Mutations in a minibinder modelled against the flavin reductase RutF

The starting design was a 72-residue, three-helix minibinder modelled against the NADH-FMN oxidoreductase RutF, a flavin reductase of the DIM6/NTAB family from Pseudomonadota. All structures and binding effects described here were predicted by computation, and none was measured.

Target sequence: MTGTDIDVPGFWKAIGNRAVGAAVVAAAGEQGWAGFLALSATHLSARPPRIMVSIDAGTSALSALREGRCFSVSYLPANRQDLVAVFSGKAGLKGAERFTTAVWKPLATGAPVLEGAVGAFDCRLDEIIERDGTVIAVGTLSGVVADPSAEPLVTFRGGYYRLAPLAPDSAG

Starting design: SEEALKALLEYVLNKVREYAKYVNFDRQELYDAFLAILQEYMEENPELGIVLDDDQFESMFEAAQEAYYESR

Predicted structure:
Amino acid sequence: MTGTDIDVPGFWKAIGNRAVGAAVVAAAGEQGWAGFLALSATHLSARPPRIMVSIDAGTSALSALREGRCFSVSYLPANRQDLVAVFSGKAGLKGAERFTTAVWKPLATGAPVLEGAVGAFDCRLDEIIERDGTVIAVGTLSGVVADPSAEPLVTFRGGYYRLAPLAPDSAG
Amino acid sequence: SEEALKALLEYVLNKVREYAKYVNFDRQELYDAFLAILQEYMEENPELGIVLDDDQFESMFEAAQEAYYESR
């Protein structure tokens, strides 16, 4: 107990209440493309435009981010739940093999971006902050892409969901 | 001991399966949850003197990941 009333199970239950779009973070390192599933990508600032992502220090993908000094964030469309299994490691694919079940295209930084992503950020790596076995990668946007017709794959309370529009007079 | 390591493994897997009912993890979040589970167990069972070498630690985290994905 850290001096609050929140215990570890309570913390994770609270985190599960976030409805979060599933994303893949990817980079191009000396040994090729690497990427992983990320649920923590979020903005840091608008001016300059910056994104941050939490990464465990033990992931091999971290070396690709450091080497290439870049990363992308590709938000997965709802019809590509299979990419969760690929980029989480469940499918048994590693390194560049993870990029063989979809079309990926490098943008200005060289980081591979998912074709058909709901939205994607192409980032130059500014900074790595290390904290207790976690690394925070901070990047400045070099570019964005979007597919306005794509629906997001959303994680919520241990499940996967699509969005459904609310009625027009419910601002949601 | 080997018995202590097996008990720790079962504790870890059970906790991960329970968390999976109400949260989606990426690898970093699962790793953090795994570390917290280990710390909790060792603090509550200090007499066991459990020390994981790097291979044991990695194997146990891999097992936690597998348990998480099987519970999806």
């Amino acid at each position: 107990m850290t001096g609050t009333d929140i215990d570890v199970p309570g913390f994770w239950k609270a985190i599960g209440n976030r409805a979060v779009g599933a994303a893949v973070v990817a980079a191009a390192g000396e040994q090729g493309w690497a990427g992983f599933l990320a649920l923590s990508a979020t903005h840091l600032s608008a001016r300059p435009p910056r994104i941050m992502v939490s990464i465990d220090a033990g992931t091999s993908a971290l070396s690709a981010l450091r080497e290439g000094r870049c990363f992308s964030v590709s938000y997965l469309p709802a019809n590509r739940q299979d990419l969760v299994a690929v980029f989480s490691g469940k499918a048994g694919l590693k390194g560049a093999e993870r990029f063989t079940t979809a079309v990926w295209k490098p943008l200005a930084t060289g980081a591979p971006v998912l074709e058909g992503a709901v939205g994607a950020f192409d980032c130059r790596l500014d900074e790595i902050i290390e904290r207790d076995g976690t690394v925070i990668a901070v990047g400045t946007l070099s570019g964005v892409v979007a597919d306005p017709s794509a629906e997001p794959l959303v994680t919520f309370r241990g499940g996967y969901y699509r969005l459904a529009p609310l009625a027009p007079d419910s601002a949601g | 001991s080997e018995e202590a390591l097996k008990a720790l493994l079962e504790y870890v897997l059970n906790k991960v399966r329970e968390y999976a009912k109400y949260v989606n993890f990426d690898r970093q979040e699962l790793y953090d949850a795994f570390l917290a589970i280990l710390q909790e167990y060792m603090e509550e069972n200090p007499e066991l003197g459990i020390v994981l070498d790097d291979d044991q630690f990695e194997s146990m985290f891999e097992a936690a990941q597998e348990a998480y994905y099987e519970s999806r």

Residues belong to the binder unless labelled as the target's. Y19 and Y22 in helix 1, V23 and F25 in the following loop, and E29, D32 and A33 in helix 2 surrounded target W12. In the same loop, N24 hydrogen-bonded to the backbone of target F156, G158 and G159, and D26 to that of target L39. R27 formed a salt bridge with target D56, as did E29 with target R18, while Q28 hydrogen-bonded to target T134. Near the C-terminus, Y69 reached target S88 and K90, and R72 reached target G158.

Each variant was made from the best design so far, the incumbent, and compared with it.

(1) A20V, R27Y and Y69H together had a strongly negative predicted effect, and the starting design was kept. R27Y removed the charge that paired with target D56, Y69H shortened a side chain that hydrogen-bonded to the backbone of target S88, and A20V added bulk near target G158. The variant had no reliable pose, so the cause could not be traced.

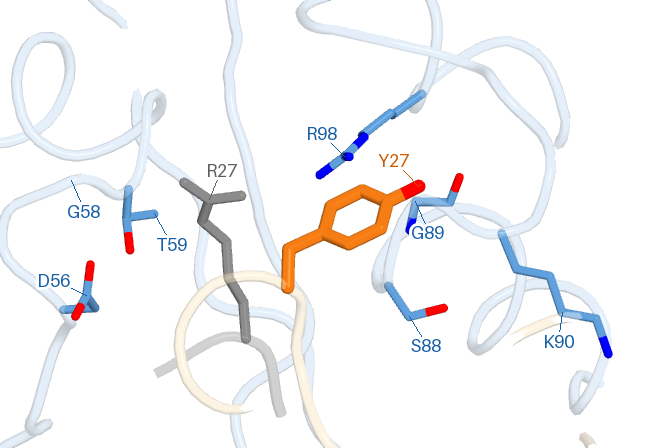
R27Y near target D56, T59 and S88, with the old side chain in gray, the new one in orange and target residues in blue. These views use one predicted model apiece and draw its polar contacts as dashes; the text counts only contacts that most of the models share.

(2) For Y19F, Y31R and A36G, the predicted effect was positive, and the variant became the incumbent. F19 still lay against target P9 and W12, suggesting that this nonpolar patch did not need the hydroxyl. R31 added a salt bridge to target D56, which tyrosine had only rested against. G36 nearly lost touch with target V8, but I37 now met target V8 and P9, and E40 hydrogen-bonded to the backbone of target V8. The new charge pair and this shift in packing may both have helped.

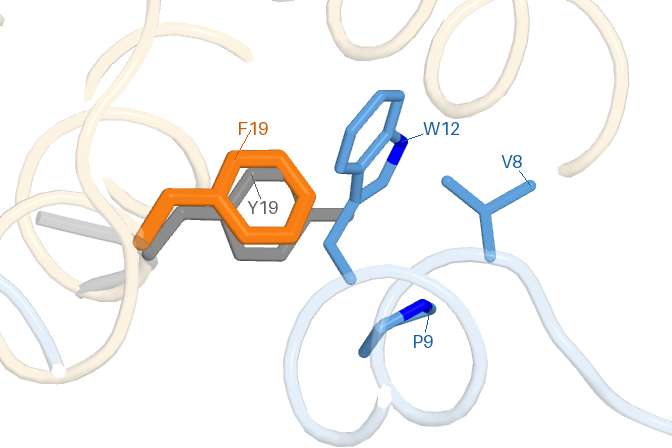
Y19F beside target V8, P9 and W12.

(3) N24F, R27E and D53T gave a large negative predicted effect, with no dependable pose. Phenylalanine could not reproduce the side-chain hydrogen bonds of N24, and E27 would have faced a like charge in target D56. Either seemed a likelier cause than the change at D53, which had no stable contact with the target.

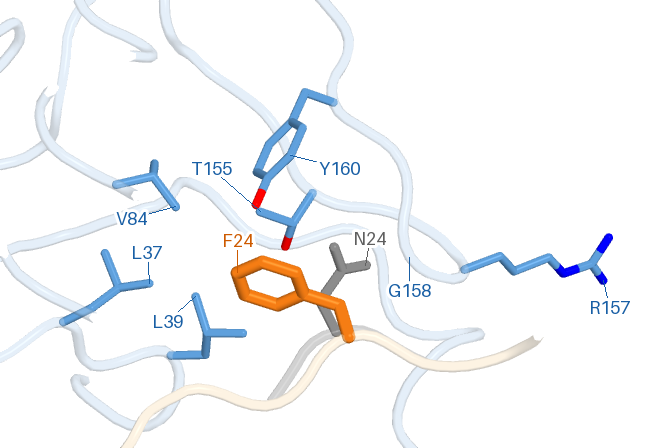
N24F among target L39, T155, G158 and Y160.

(4) With Y22R and E40N, the predicted effect was sharply negative. Y22 had lain against target W12 and K13, where arginine would replace an aromatic ring with a positive charge next to a lysine. E40N shortened the residue that bonded to the backbone of target V8. The complex could not be modelled with confidence, so these explanations remained tentative.

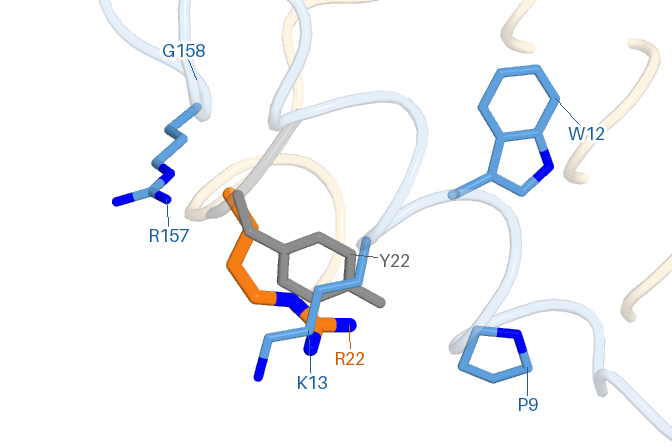
Y22R near target W12 and K13, with the variant laid onto the earlier design's pose.

(5) The predicted effect of Y22V and N24G was also strongly negative, and no clear placement emerged. Valine offered much less surface to target W12 and K13, while glycine removed the amide facing the backbone of target F156, G158 and G159. The binder probably lost packing and polar anchoring at once.

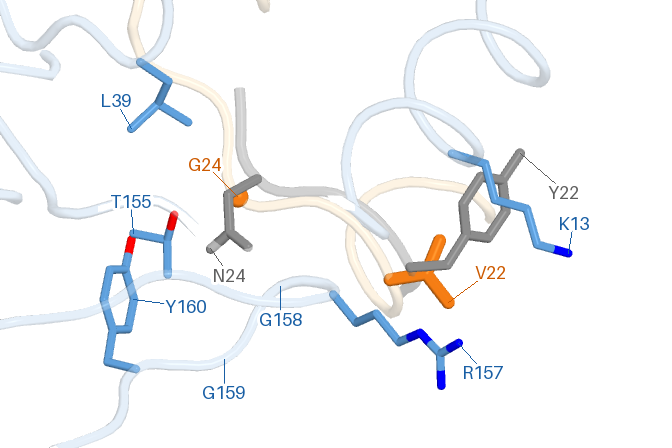
N24G and Y22V with target K13, T155, G158 and G159.

(6) L35R, Y69F and R72K had a positive predicted effect, and all three were carried forward. F69 kept the contacts with target S88 and K90, added target G89 and made a backbone hydrogen bond to target K90. K72 still bonded to the backbone of target G158 but left target Y160, and R35 only grazed target D132. N24 gained contact with target Y160 while losing its bonds to target F156 and G158, so its full network was evidently not required. The closer fit of F69 was one plausible, unisolated source of the gain.

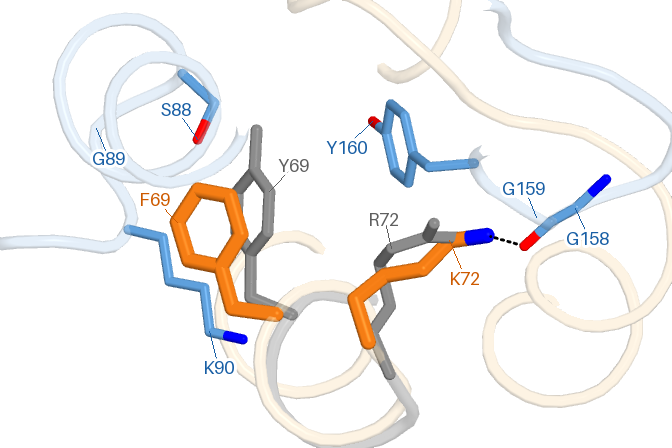
Y69F and R72K beside target S88, G89, K90, G158 and Y160.

(7) Combining Y22F with F25N produced a strongly negative predicted effect and left the pose unresolved. Both positions had touched target W12. Y22F removed only a hydroxyl, whereas F25N exchanged an aromatic ring for a small polar amide. Poorer cover for the tryptophan was a reasonable explanation, although the mutations were not tested separately.

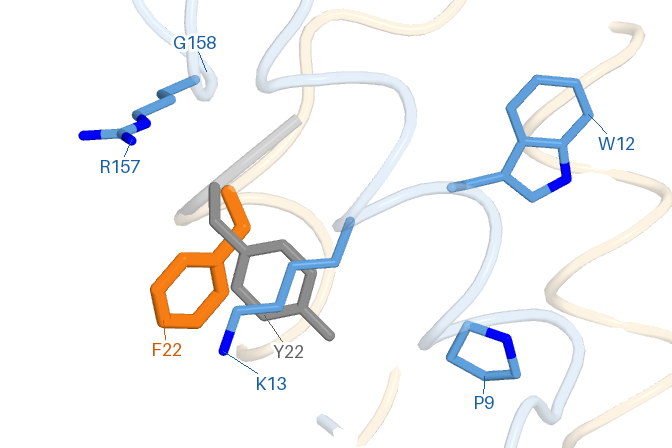
Y22F near target P9, W12 and K13.

(8) N24T, F25M and E40R were negative in their predicted effect. T24 touched target L39, T155 and Y160 but lost the hydrogen bond to the backbone of target G159. M25 stayed against target W12, while V23 left it. R40 removed a like-charge pairing with target D7, yet scarcely reached that residue and gave up the packing and backbone bond at target V8. The lost contacts apparently outweighed any electrostatic relief.

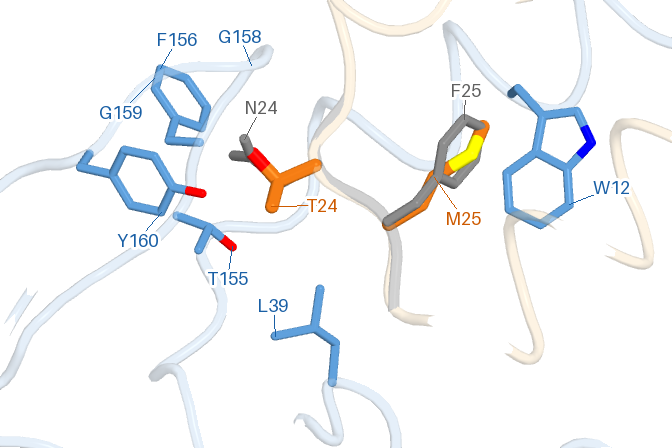
N24T and F25M with target W12, L39, T155, G159 and Y160.

(9) For K21R, Y22F and K72P, the predicted effect was large and negative. K21 had only brushed target R157 and G158, and arginine preserved its charge. Proline could not supply the hydrogen bond from K72 to the backbone of target G158. Y22F again appeared in a variant without a reliable pose, but again in company, leaving the importance of its hydroxyl unsettled.

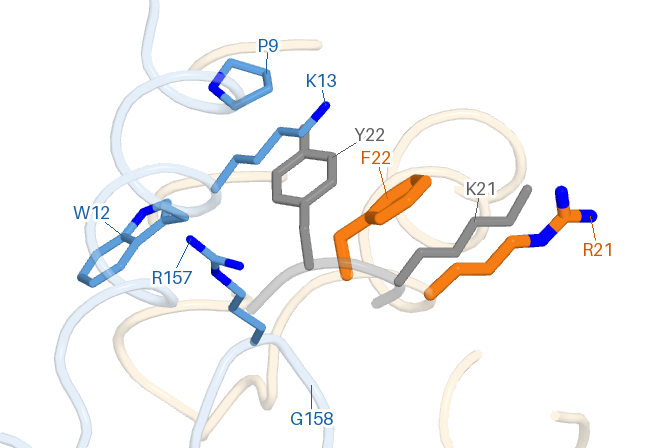
Y22F and K21R near target W12, K13, R157 and G158.

(10) A20D, D26S and K72R resulted in a strongly negative predicted effect, with no trustworthy placement. Serine may have been too short to keep the bond from D26 to the backbone of target L39, and D20 introduced a charge at a small nonpolar position near target G158. K72R restored a residue that earlier incumbents had accommodated, making it the least likely cause.

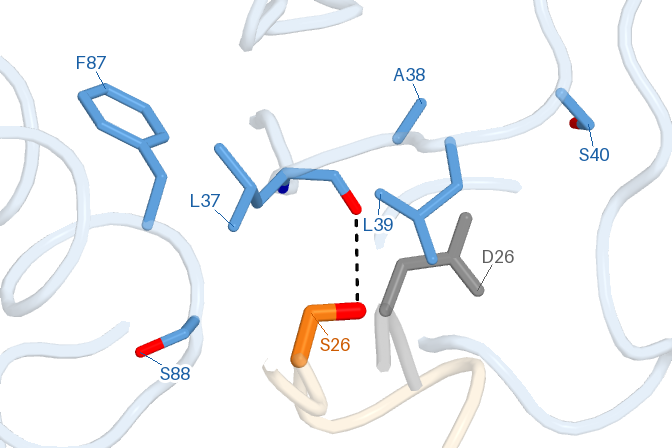
D26S beside target L37, A38, L39 and S40.

(11) The pair F19I and E29K had a heavily negative predicted effect. I19 still touched target P9 and W12. K29 kept target W12 and found a hydrogen bond to target S54, but the salt bridge to target R18 was gone. Y22 also lost contact with target W12, and new hydrogen bonds from Y22 and N24 did not compensate. Reversing the charge opposite an arginine was a likely cost, and the smaller residue at position 19 may have added to it.

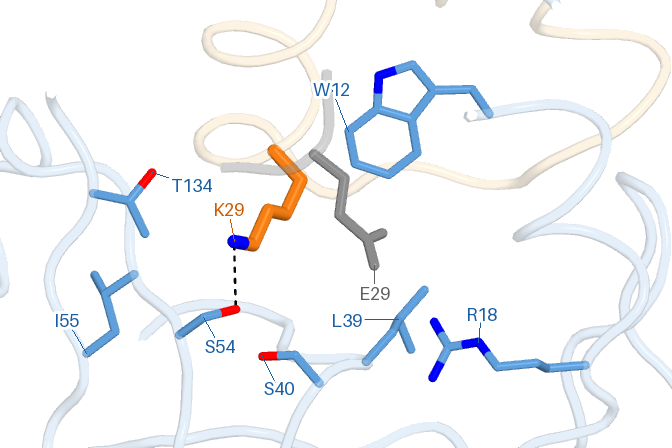
E29K among target W12, R18 and S54.

(12) When V23I, N24F and D26P were combined, the predicted effect was strongly negative. V23I enlarged a residue lying against target W12 and G16. The other mutations removed both polar side chains through which this loop addressed the target's backbone, at target G159 and L39, which may explain why no convincing pose was found.

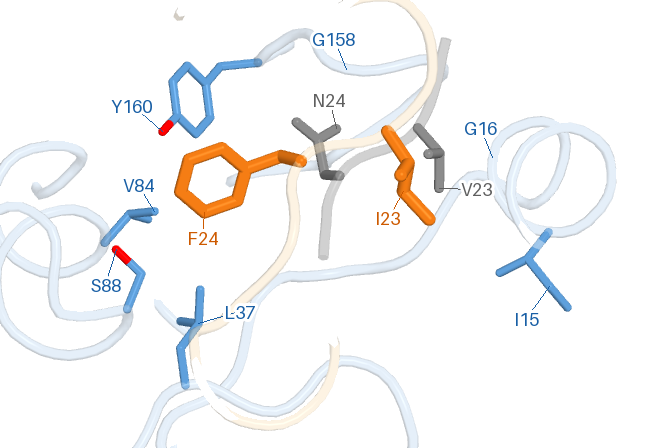
N24F and V23I with target I15, G16, G158 and Y160.

(13) F25L, D26K and D32Q likewise had a large negative predicted effect and no settled pose. F25 and D32 had both bordered target W12. Aspartate at position 26 could accept a hydrogen bond from the backbone of target L39, whereas the long, positive lysine side chain could only donate one. That mismatch was plausible but not isolated.

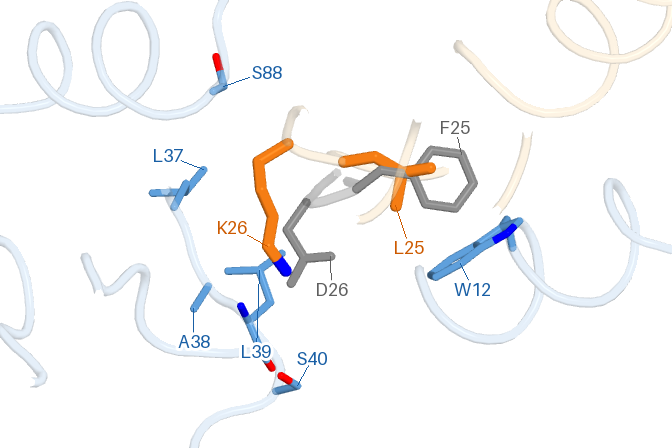
D26K and F25L near target W12, A38 and L39.

(14) I37L and K72E gave a positive predicted effect, making this variant the incumbent. L37 touched target P9 as well as target V8. E72 traded the backbone bond at target G158 for a salt bridge with target K90, and both packed against and hydrogen-bonded to target Y160. N24 left target Y160 and recovered its bonds to the backbone of target F156 and G158. An acid appeared to suit the space between the lysine and tyrosine, though the leucine may have contributed too.

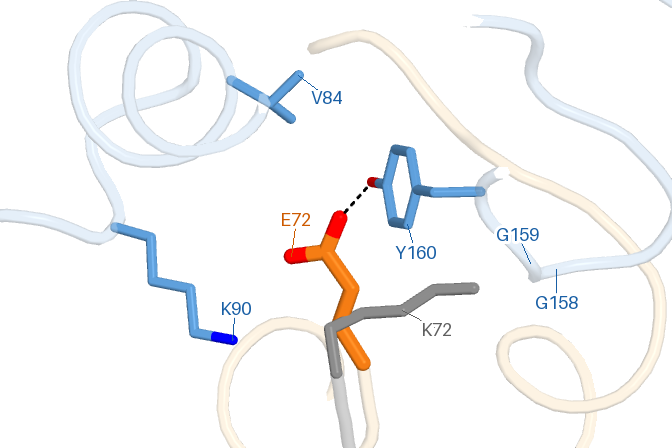
K72E with target K90, G158 and Y160.

(15) The predicted effect of N24F, D26P and D32M was strongly negative. All three spread over more of the target: F24 reached target L37, L39, V84 and Y160, P26 reached target L37 and S88, and M32 reached target S54 through D56. However, the backbone hydrogen bonds from positions 24 and 26 disappeared, and Y22 and V23 left target W12. Broader nonpolar contact seemed a poor substitute for those specific interactions.

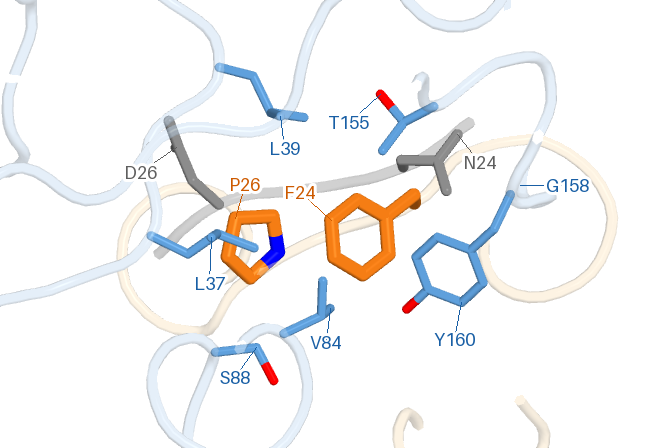
N24F and D26P among target L37, L39, V84, S88 and Y160.

(16) D26P with Q28N had a strongly negative predicted effect, and the binder could not be placed reliably. Proline removed the carboxylate facing target L39 and would constrain the loop. Q28 had lain along target S54, I55 and D56 and hydrogen-bonded to target T134, a reach that the shorter asparagine may not have matched.

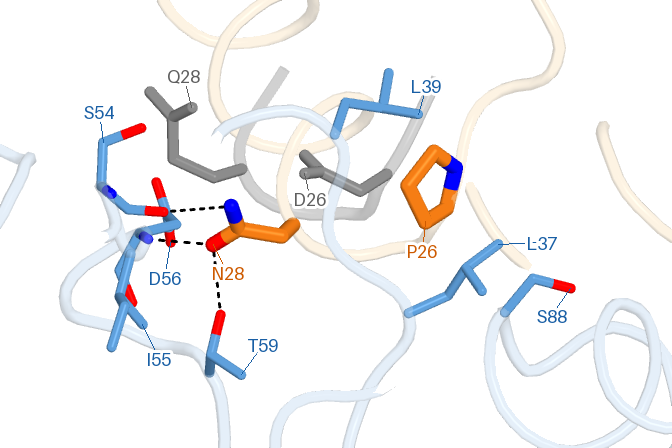
Q28N and D26P near target L39, S54, I55 and D56.

(17) For E10Q and N24F, the predicted effect was again large and negative. Position 10 had no lasting target contact before or after, which pointed to N24F as the likely cause. F24 packed against target L39, V84, T155, G158 and Y160 but made none of the asparagine's backbone hydrogen bonds. E72 also lost its hold on target Y160, perhaps displaced by the new ring.

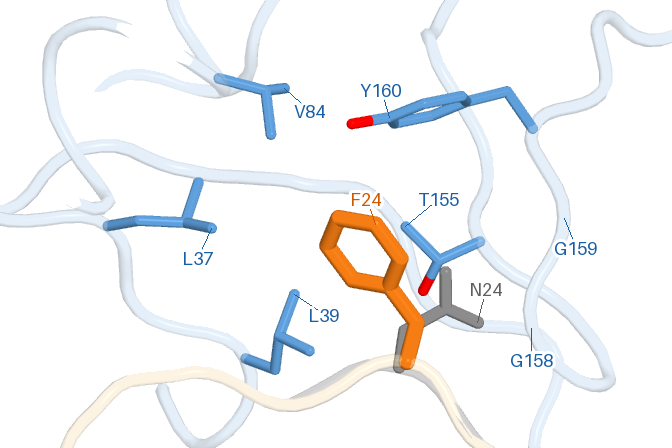
N24F among target L39, V84, T155, G158 and Y160.

The best design overall was variant 14, which carried Y19F, Y31R, L35R, A36G, I37L, Y69F and R72E. It was predicted to be far better than the starting design, and its interface was modelled with confidence.

Final design: SEEALKALLEYVLNKVREFAKYVNFDRQELRDAFRGLLQEYMEENPELGIVLDDDQFESMFEAAQEAYFESE

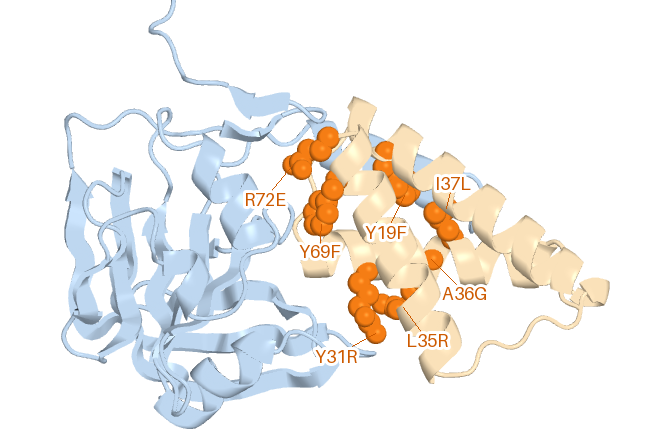
The whole final complex, with the target in pale blue, the binder in pale orange and the side chains that differ from the start as orange spheres.

Although every mutation was tested alongside others, the predictions favored a consistent pattern. Target W12 was best enclosed by aromatic residues at binder positions 19, 22 and 25, supported by V23, with L37 covering target V8 and P9. The target's exposed backbone suited short polar side chains, N24 at target F156, G158 and G159 and D26 at target L39, while Q28 had the length to reach target T134. Favored charges were complementary: R27 and R31 opposite target D56, E29 opposite target R18, and E72 opposite target K90, with F69 packed alongside. The predictions argued against bulky nonpolar residues at position 24, replacing D26, reversing the charge at 27 or 29, and removing the rings around target W12.